Client: Which surface of the target does this antibody Fv cover?

Consultant: A largely acidic helical stretch and the neighbouring strands of a 2Fe-2S iron-sulfur cluster binding domain-containing protein from Heliobacteriaceae. Every structure and outcome here is a computed prediction, with nothing measured at the bench.

Client: Here is the target: MIPVTFVTHDGEISVQAAEGTTLLEAGLKNGVDIEYSCKDGRCGVCQVTVLEGEENLSEPDIDEVDELFDRIDDGVRLACKAVILGPVKIRVR

And the starting design: VH: EVQLVESGGGLVKPGGSLRLSCAASGFTLSDYNMHWVRQTPEKRLEWVATIWSRVNRTYFPDSVKGRFTISRDNAKNSLYLQMNSLRAEDTAVYYCARIGIREDADGPIVKVVWGQGTTVTVSS VL: DIVMTQTPLSLSVTPGQPASISCKSSQRLLASDGIYELNWYLQKPGQSPQLLIYYASNRNSGVPDRFSGSGSGTDFTLKISRVEAEDVGVYYCMQREQAPLTFGGGTKVEIK

Backbone model:
Amino acid sequence: MIPVTFVTHDGEISVQAAEGTTLLEAGLKNGVDIEYSCKDGRCGVCQVTVLEGEENLSEPDIDEVDELFDRIDDGVRLACKAVILGPVKIRVR
Amino acid sequence: EVQLVESGGGLVKPGGSLRLSCAASGFTLSDYNMHWVRQTPEKRLEWVATIWSRVNRTYFPDSVKGRFTISRDNAKNSLYLQMNSLRAEDTAVYYCARIGIREDADGPIVKVVWGQGTTVTVSS
Amino acid sequence: DIVMTQTPLSLSVTPGQPASISCKSSQRLLASDGIYELNWYLQKPGQSPQLLIYYASNRNSGVPDRFSGSGSGTDFTLKISRVEAEDVGVYYCMQREQAPLTFGGGTKVEIK
């Protein structure tokens, strides 16, 4: 189990997530209010910002790169695409 | 000190080629998406190329697609723009740029850096 | 492509007077939690563009507090509360929400 911290408007929510879980799955399972629509990276609704541990998420694929373009350099990821590989701290938008 | 320095501009005839270079110092160029932006004689700013840091991908507008290529040499910490089949409308000052704004736990950190530019003139 | 339309094309301002520059996007800029990928640049004569405002309203380090950015959706504004001689140049807005990166046509600010 991997520690994941979600920073929301109401404070921090710390959860334990199985390796291989997406940020969206981990958040929704634990009551984190992450906005989503398509769940496949095509709509861009599930954007989150990685505050710590970006190296502990899967590399973005072509669809995520195309959707986020230059913002991925700012640490923005699609929660429905980003796979948890180690500890991370995430700001929910 | 973070710096970008462009070179390789000059006068070239239509149909010719030029290779622009952009030397980066104070940061590792391959950690960031890098861009070429040109400024026309009318002072309009136009994006012309992006090379992605995290995947093997480049981007171009239709106006230069197939004529321009962007590359980097990580050992030299340098970015390149190869411009072929040049046209009069490619006349501009060419800037290389890093334009990101990285957010971390302490808030946004501005990562914007532009070079001084190099002038390309395409004329008979 | 998102078209960025700046008005006015030029301003001639008496020193110490305010200036206001409008930037309108052809479609709504949408960023989560109110962060807009809308930057303002100033290009002084003979220089490269320099970042003034990011996220529509955040001043870059070293930018005087007489500069302010505001707006949302499709309508964004840069205000200079008291124009000084060093503020002369061409102002550009830029969106980076989606490819391609697009700039407004520029607003030239001069002192009269």

What does heavy A105M + light I35W + light L101M do?

Consultant: It ranks about level with the parent, meaning the best design so far, and is not kept. Numbering runs sequentially along each chain, and binder residues are marked heavy or light. Heavy Met105 rests against target Leu51 and Lys89, light Trp35 reaches target Arg91 and Arg93, and light Met101 takes over leucine's contact with target Phe69. Heavy Ile99 loses target Asp70, and the added packing brings no net gain.

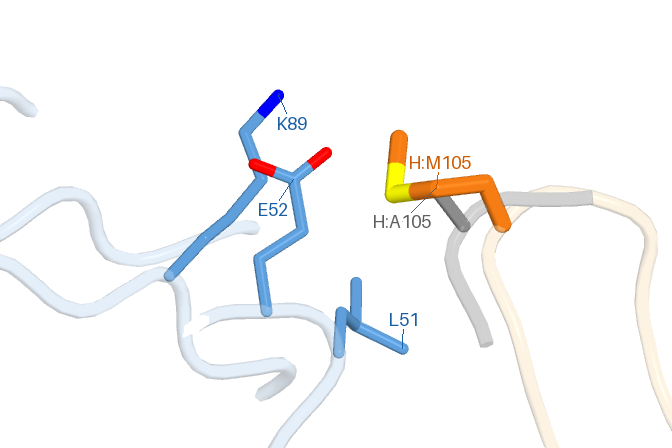
Heavy A105M beside target Leu51, Glu52 and Lys89, with the old side chain gray, the new one orange and target residues blue. In every panel, a dashed line is a polar contact in that particular model; only those that persist from model to model count as bonds in the text.

Client: What about light I35K + light A99R?

Consultant: Predicted affinity holds steady, so the parent stays. Light Arg99 keeps alanine's contact with target Phe69 and adds a hydrogen bond to the backbone of target Asp66. Light Lys35, however, puts a positive charge near target Arg91, where isoleucine had no steady contact.

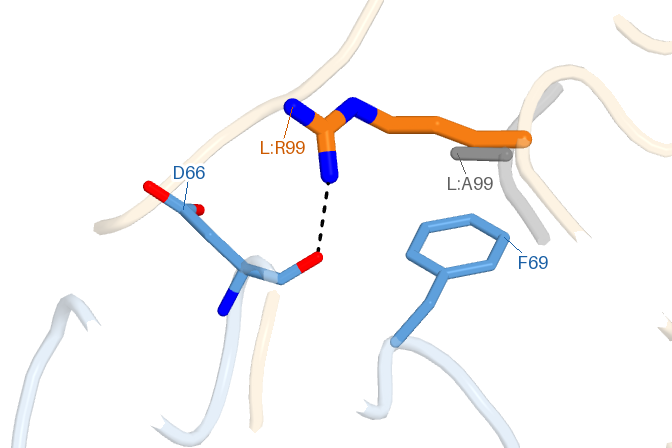
Light A99R with target Asp66 and Phe69.

Client: And heavy D104T?

Consultant: This mutant ranks better and becomes the parent. Both side chains, in CDR-H3, only graze target Leu51, so the contacts do not explain it. Shedding a negative charge near an acidic target may help.

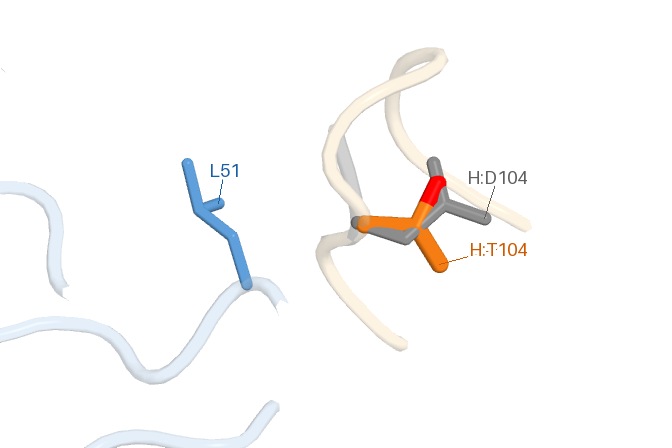
Heavy D104T beside target Leu51.

Client: How does light E97K fare?

Consultant: It is predicted to be harmless, but is not adopted. Either side chain merely brushes target Arg71, suggesting that charge matters little at this CDR-L3 position.

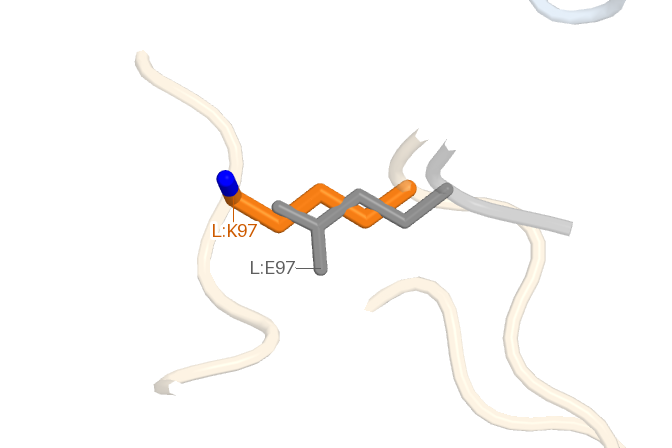
Light E97K, with no target residue near enough to draw.

Client: What happens with heavy N33H + heavy H35M + heavy R102L?

Consultant: It ranks far worse and is dropped. In the parent, heavy Asn33 and His35 hydrogen-bond to target Asp70, while heavy Arg102 forms a salt bridge with target Glu54 and bonds to the backbone of target Val50 and Asp74. The mutant cannot be placed reliably on the target. Disrupting that polar network is a likely cause, though no single substitution can be blamed.

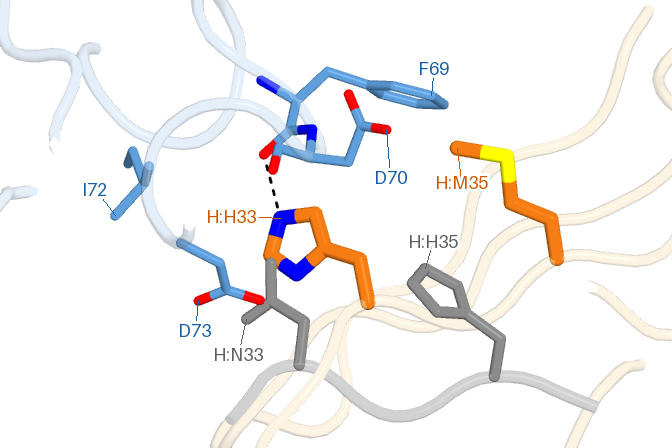
Heavy N33H + heavy H35M with target Phe69, Asp70, Ile72 and Asp73.

Client: And heavy R102P alone?

Consultant: It is predicted to weaken binding, so arginine stays. Proline only skims target Asp73 and Asp74, giving up the salt bridge and both hydrogen bonds. It has neither a charge nor a donor to offer, and may also constrain the loop.

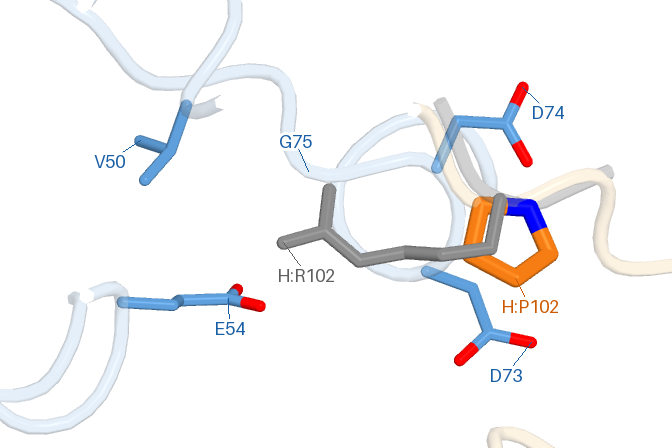
Heavy R102P with target Val50, Glu54, Asp73 and Asp74.

Client: What does light E37Y do?

Consultant: Predicted affinity rises sharply, making this the new parent. Both side chains lie against target Arg71, but glutamate also holds a negative charge near target Asp74. Tyrosine probably relieves that repulsion while preserving the packing. Hydrogen bonds also appear from light Tyr55 to target Asp74 and from heavy Tyr59 to target Asp66.

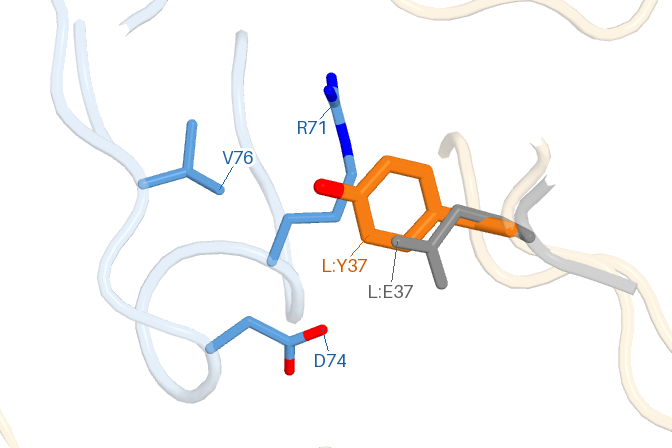
Light E37Y with target Arg71, Asp74 and Val76.

Client: And light Y37D?

Consultant: It is predicted to bind far more weakly, and tyrosine is retained. Aspartate returns a negative charge to the vicinity of target Asp74 and loses the packing against target Arg71, which supports the repulsion reading.

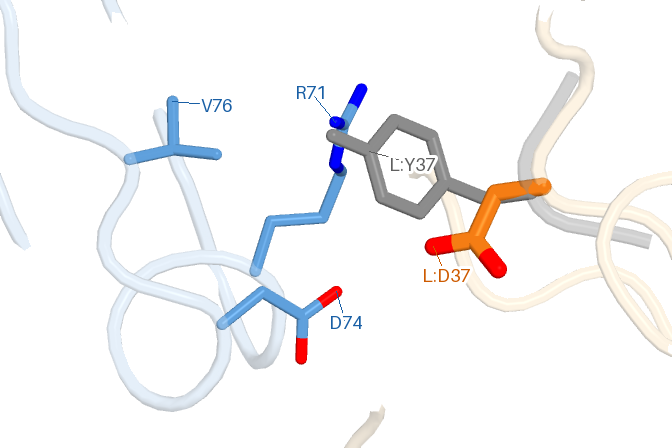
Light Y37D with target Arg71, Asp74 and Val76.

Client: What about light D33S, in the same loop?

Consultant: That ranks worse and is set aside. Aspartate lightly touches target Gln47, Thr49, Arg71, Val76 and Arg93, whereas serine grazes only the last. Light Ser32 also loses its bond to the backbone of target Gly44. With arginines nearby, an acid plausibly suits this part of CDR-L1.

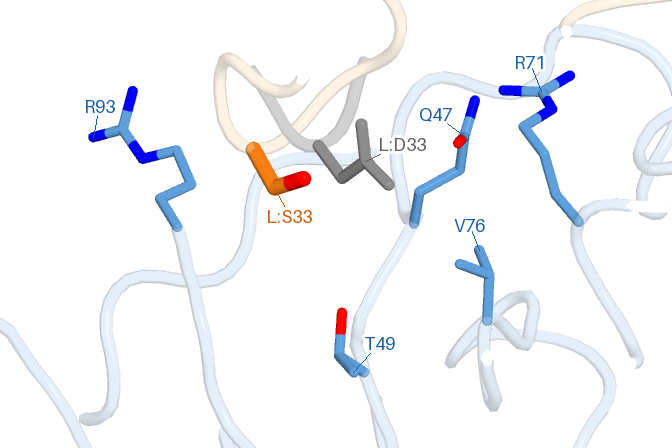
Light D33S among target Gln47, Thr49, Arg71, Val76 and Arg93.

Client: How does light S32H + light Y37E compare?

Consultant: Predicted affinity falls steeply, so the parent stands. Light His32 gives up serine's hold on target Gly44, Val45 and Gln47, and light Glu37 again sits near target Asp74. Heavy-chain hydrogen bonds to target Asp66 and Asp70 are lost too. The earlier mutants make glutamate a suspect, but histidine's share is unknown.

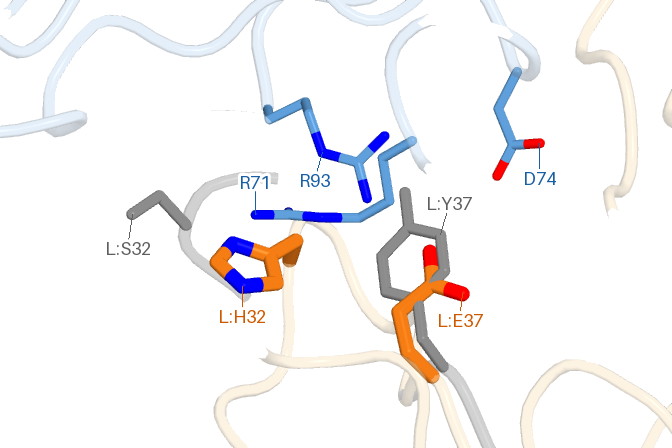
Light S32H + light Y37E near target Arg71, Asp74 and Arg93, with the old binder laid onto the new pose.

Client: And heavy I99L + light E97L?

Consultant: The pair is predicted to be helpful, and both carry forward. Heavy Leu99 touches target Asp70 less than isoleucine does, and light Leu97 bonds through its backbone to target Arg71, as glutamate does. Elsewhere, heavy Trp47 and Thr50 close against target Phe69. A subtle reseating or the removal of another acid may contribute, but neither substitution is isolated.

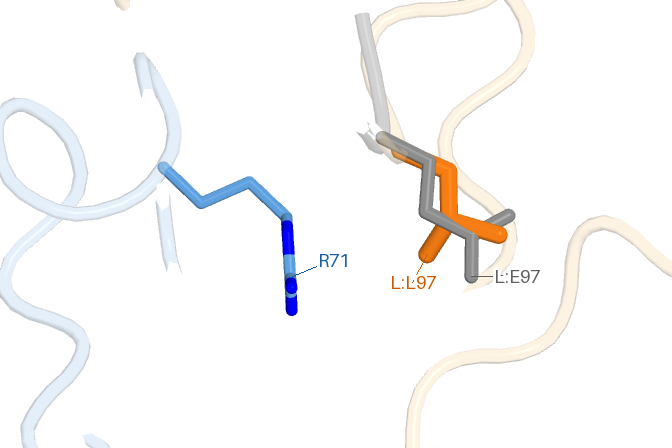
Light E97L beside target Arg71.

Client: What comes of heavy Y32F + light L101D?

Consultant: It is predicted to be very harmful and is discarded. Heavy position 32 hardly meets target Asp73 with either ring. Light Asp101 trades leucine's packing against target Phe69 for a like charge near target Asp70, and heavy Asn33 loses its bond to that aspartate. The new acid is the likelier cause, though that is an inference.

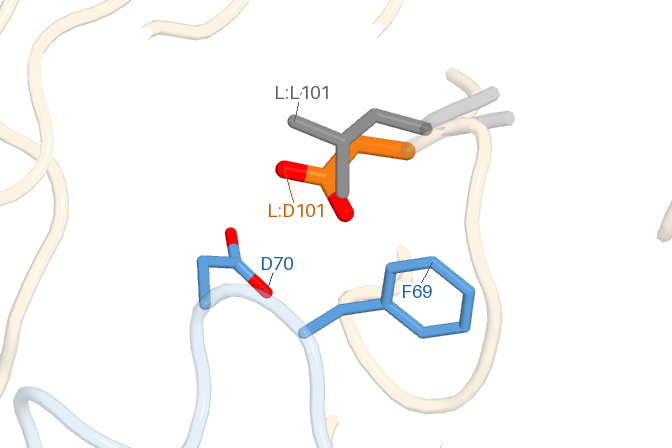
Light L101D with target Phe69 and Asp70.

Client: What about light A99R by itself?

Consultant: The ranking is essentially unchanged, so alanine stays. Arginine again adds a bond to the backbone of target Asp66 while touching target Phe69. An extra hydrogen bond need not pay, perhaps because ordering a long side chain has a cost.

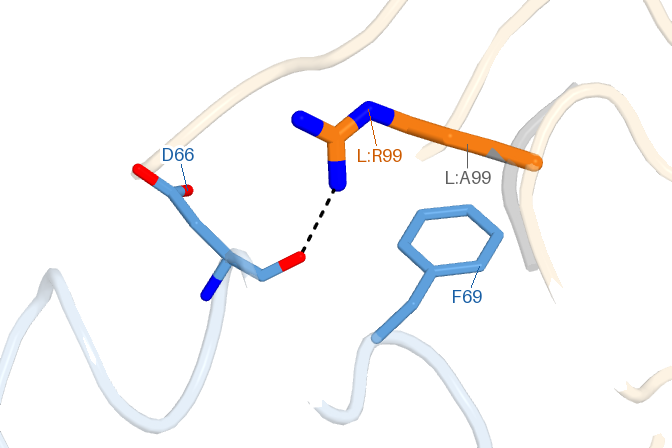
Light A99R beside target Asp66 and Phe69.

Client: And heavy W52I + heavy R102K + light S32Y?

Consultant: This mutant is predicted to bind more tightly and becomes the parent. Heavy Ile52 keeps target Val65 but lacks tryptophan's contacts with target Phe69 and Asp70. Heavy Lys102 preserves the salt bridge to target Glu54 without arginine's bonds to the backbone. Light Tyr32 lies across target Gly44, Val45 and Gln47, replacing serine's hydrogen bonds with packing, and light Asp33 gains a salt bridge to target Arg71. The credit belongs to the set.

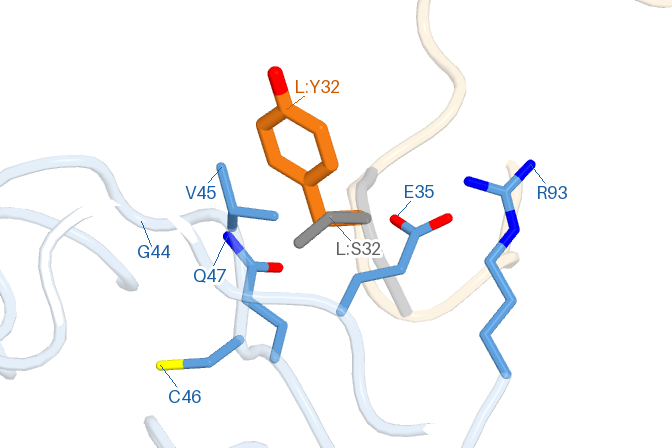
Light S32Y with target residues including Gly44, Val45 and Gln47.

Client: How does heavy N33L + heavy G100R + light A99K do?

Consultant: Predicted affinity falls, and none is kept. Heavy Arg100 and light Lys99 add bonds to the backbone of target Asp73 and Asp66, respectively. But heavy Leu33 cannot make asparagine's hydrogen bond to target Asp70, and heavy His35 loses its own. Covering a carboxylate while removing its partners may outweigh the gains.

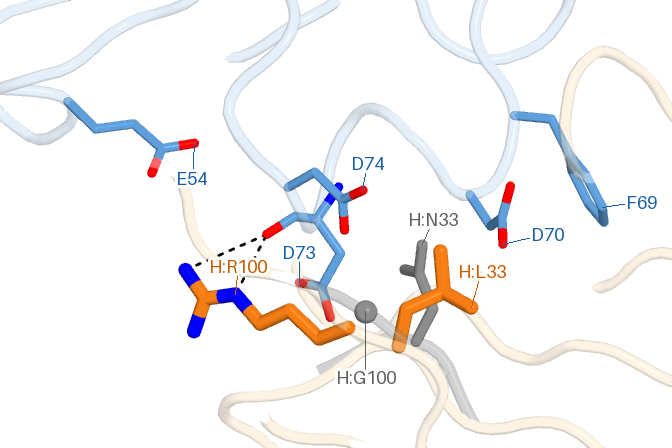
Heavy N33L + heavy G100R with target residues including Asp70, Asp73 and Asp74.

Client: What does heavy E103W change?

Consultant: It ranks about the same, leaving the parent in place. Tryptophan keeps the contact with target Thr49 and the backbone bond to target Asp74. It exchanges a salt bridge with target Arg91 for packing against that residue and target Leu51, apparently an even trade.

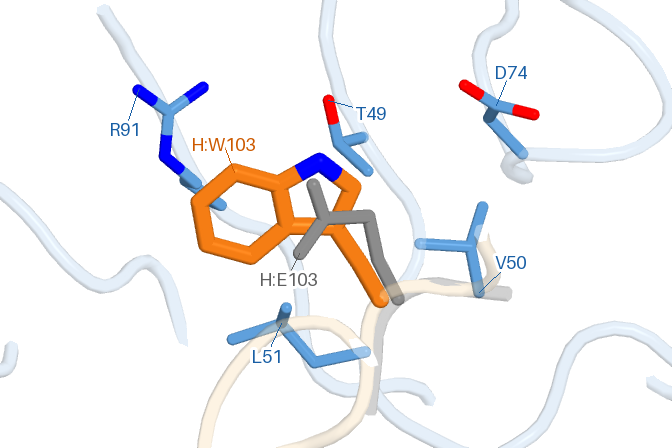
Heavy E103W with target Thr49, Leu51, Asp74 and Arg91.

Client: And light Y55W?

Consultant: It is predicted to be neutral and is not taken up. Tyrosine's hydrogen bond to target Asp74 disappears, and tryptophan finds no lasting contact. That bond may be dispensable, or offset as heavy Glu103 settles against target Leu51 and Arg91.

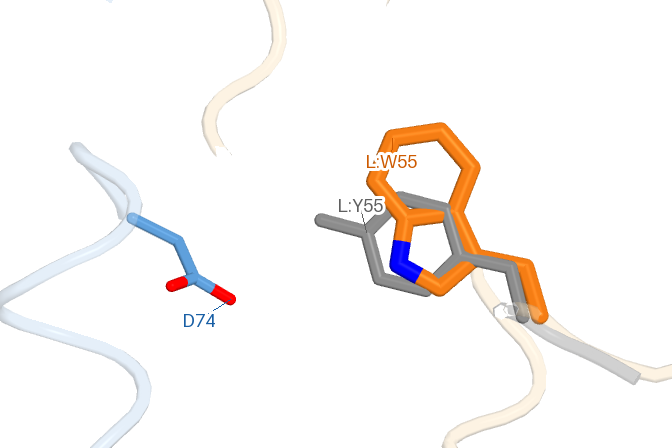
Light Y55W beside target Asp74.

Client: What about heavy E103V + heavy A105V?

Consultant: Predicted binding stays much the same, and so the parent is kept. Heavy Val103 still touches target Thr49 but loses the links to target Arg91 and Asp74. Heavy Val105 keeps target Glu52 and swaps alanine's backbone bond with target Leu51 for packing. This part of CDR-H3 seems tolerant.

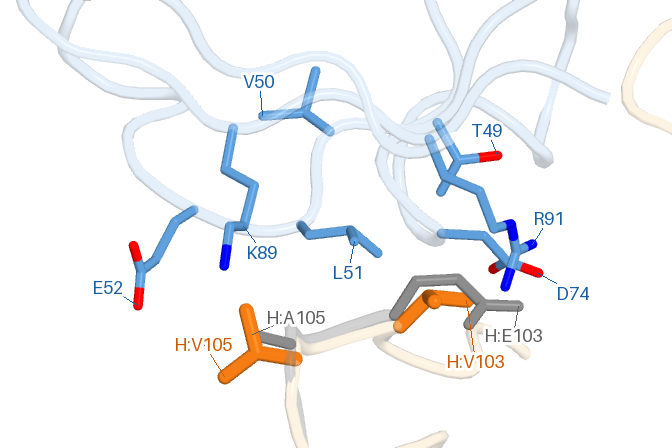
Heavy E103V + heavy A105V with target residues including Thr49, Leu51, Glu52 and Arg91.

Client: Which design is best overall?

Consultant: The one carrying heavy W52I + I99L + R102K + D104T and light S32Y + E37Y + E97L. It ranks far better than the start, and its interface is confidently predicted.

Its sequence is: VH: EVQLVESGGGLVKPGGSLRLSCAASGFTLSDYNMHWVRQTPEKRLEWVATIISRVNRTYFPDSVKGRFTISRDNAKNSLYLQMNSLRAEDTAVYYCARLGIKETADGPIVKVVWGQGTTVTVSS VL: DIVMTQTPLSLSVTPGQPASISCKSSQRLLAYDGIYYLNWYLQKPGQSPQLLIYYASNRNSGVPDRFSGSGSGTDFTLKISRVEAEDVGVYYCMQRLQAPLTFGGGTKVEIK

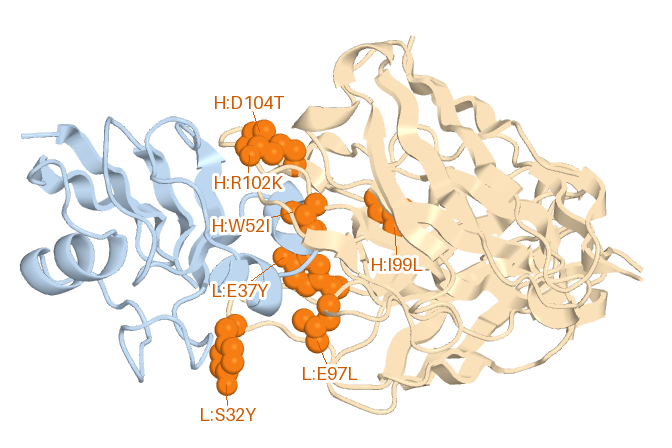
The final complex, with the target pale blue, the binder pale orange and side chains that differ from the start as orange spheres.

Client: So what does this target want from a binder?

Consultant: The predictions favor donors and positive charges facing its acids: heavy Asn33 and His35 at target Asp70, light Arg96 at target Asp70 and Asp74, heavy Arg54 and a basic residue at heavy 102 for target Glu54, and heavy Arg57 at target Asp66. They also favor uncharged packing around target Phe69, including leucine or methionine at light 101, and tyrosine at light 37 against target Arg71, the clearest single gain. Light Tyr32 fits over target Gly44, Val45 and Gln47, though its support comes only from a combination.

They argue against acids at light 37 and probably light 101, proline at heavy 102, and stripping target Asp70 of its hydrogen bonds. Charge preference is local, since light Asp33, near target Arg71, is favored over serine. Extra bulk at heavy 103 and 105 or light 35 and 99 brings no predicted advantage in these mutants.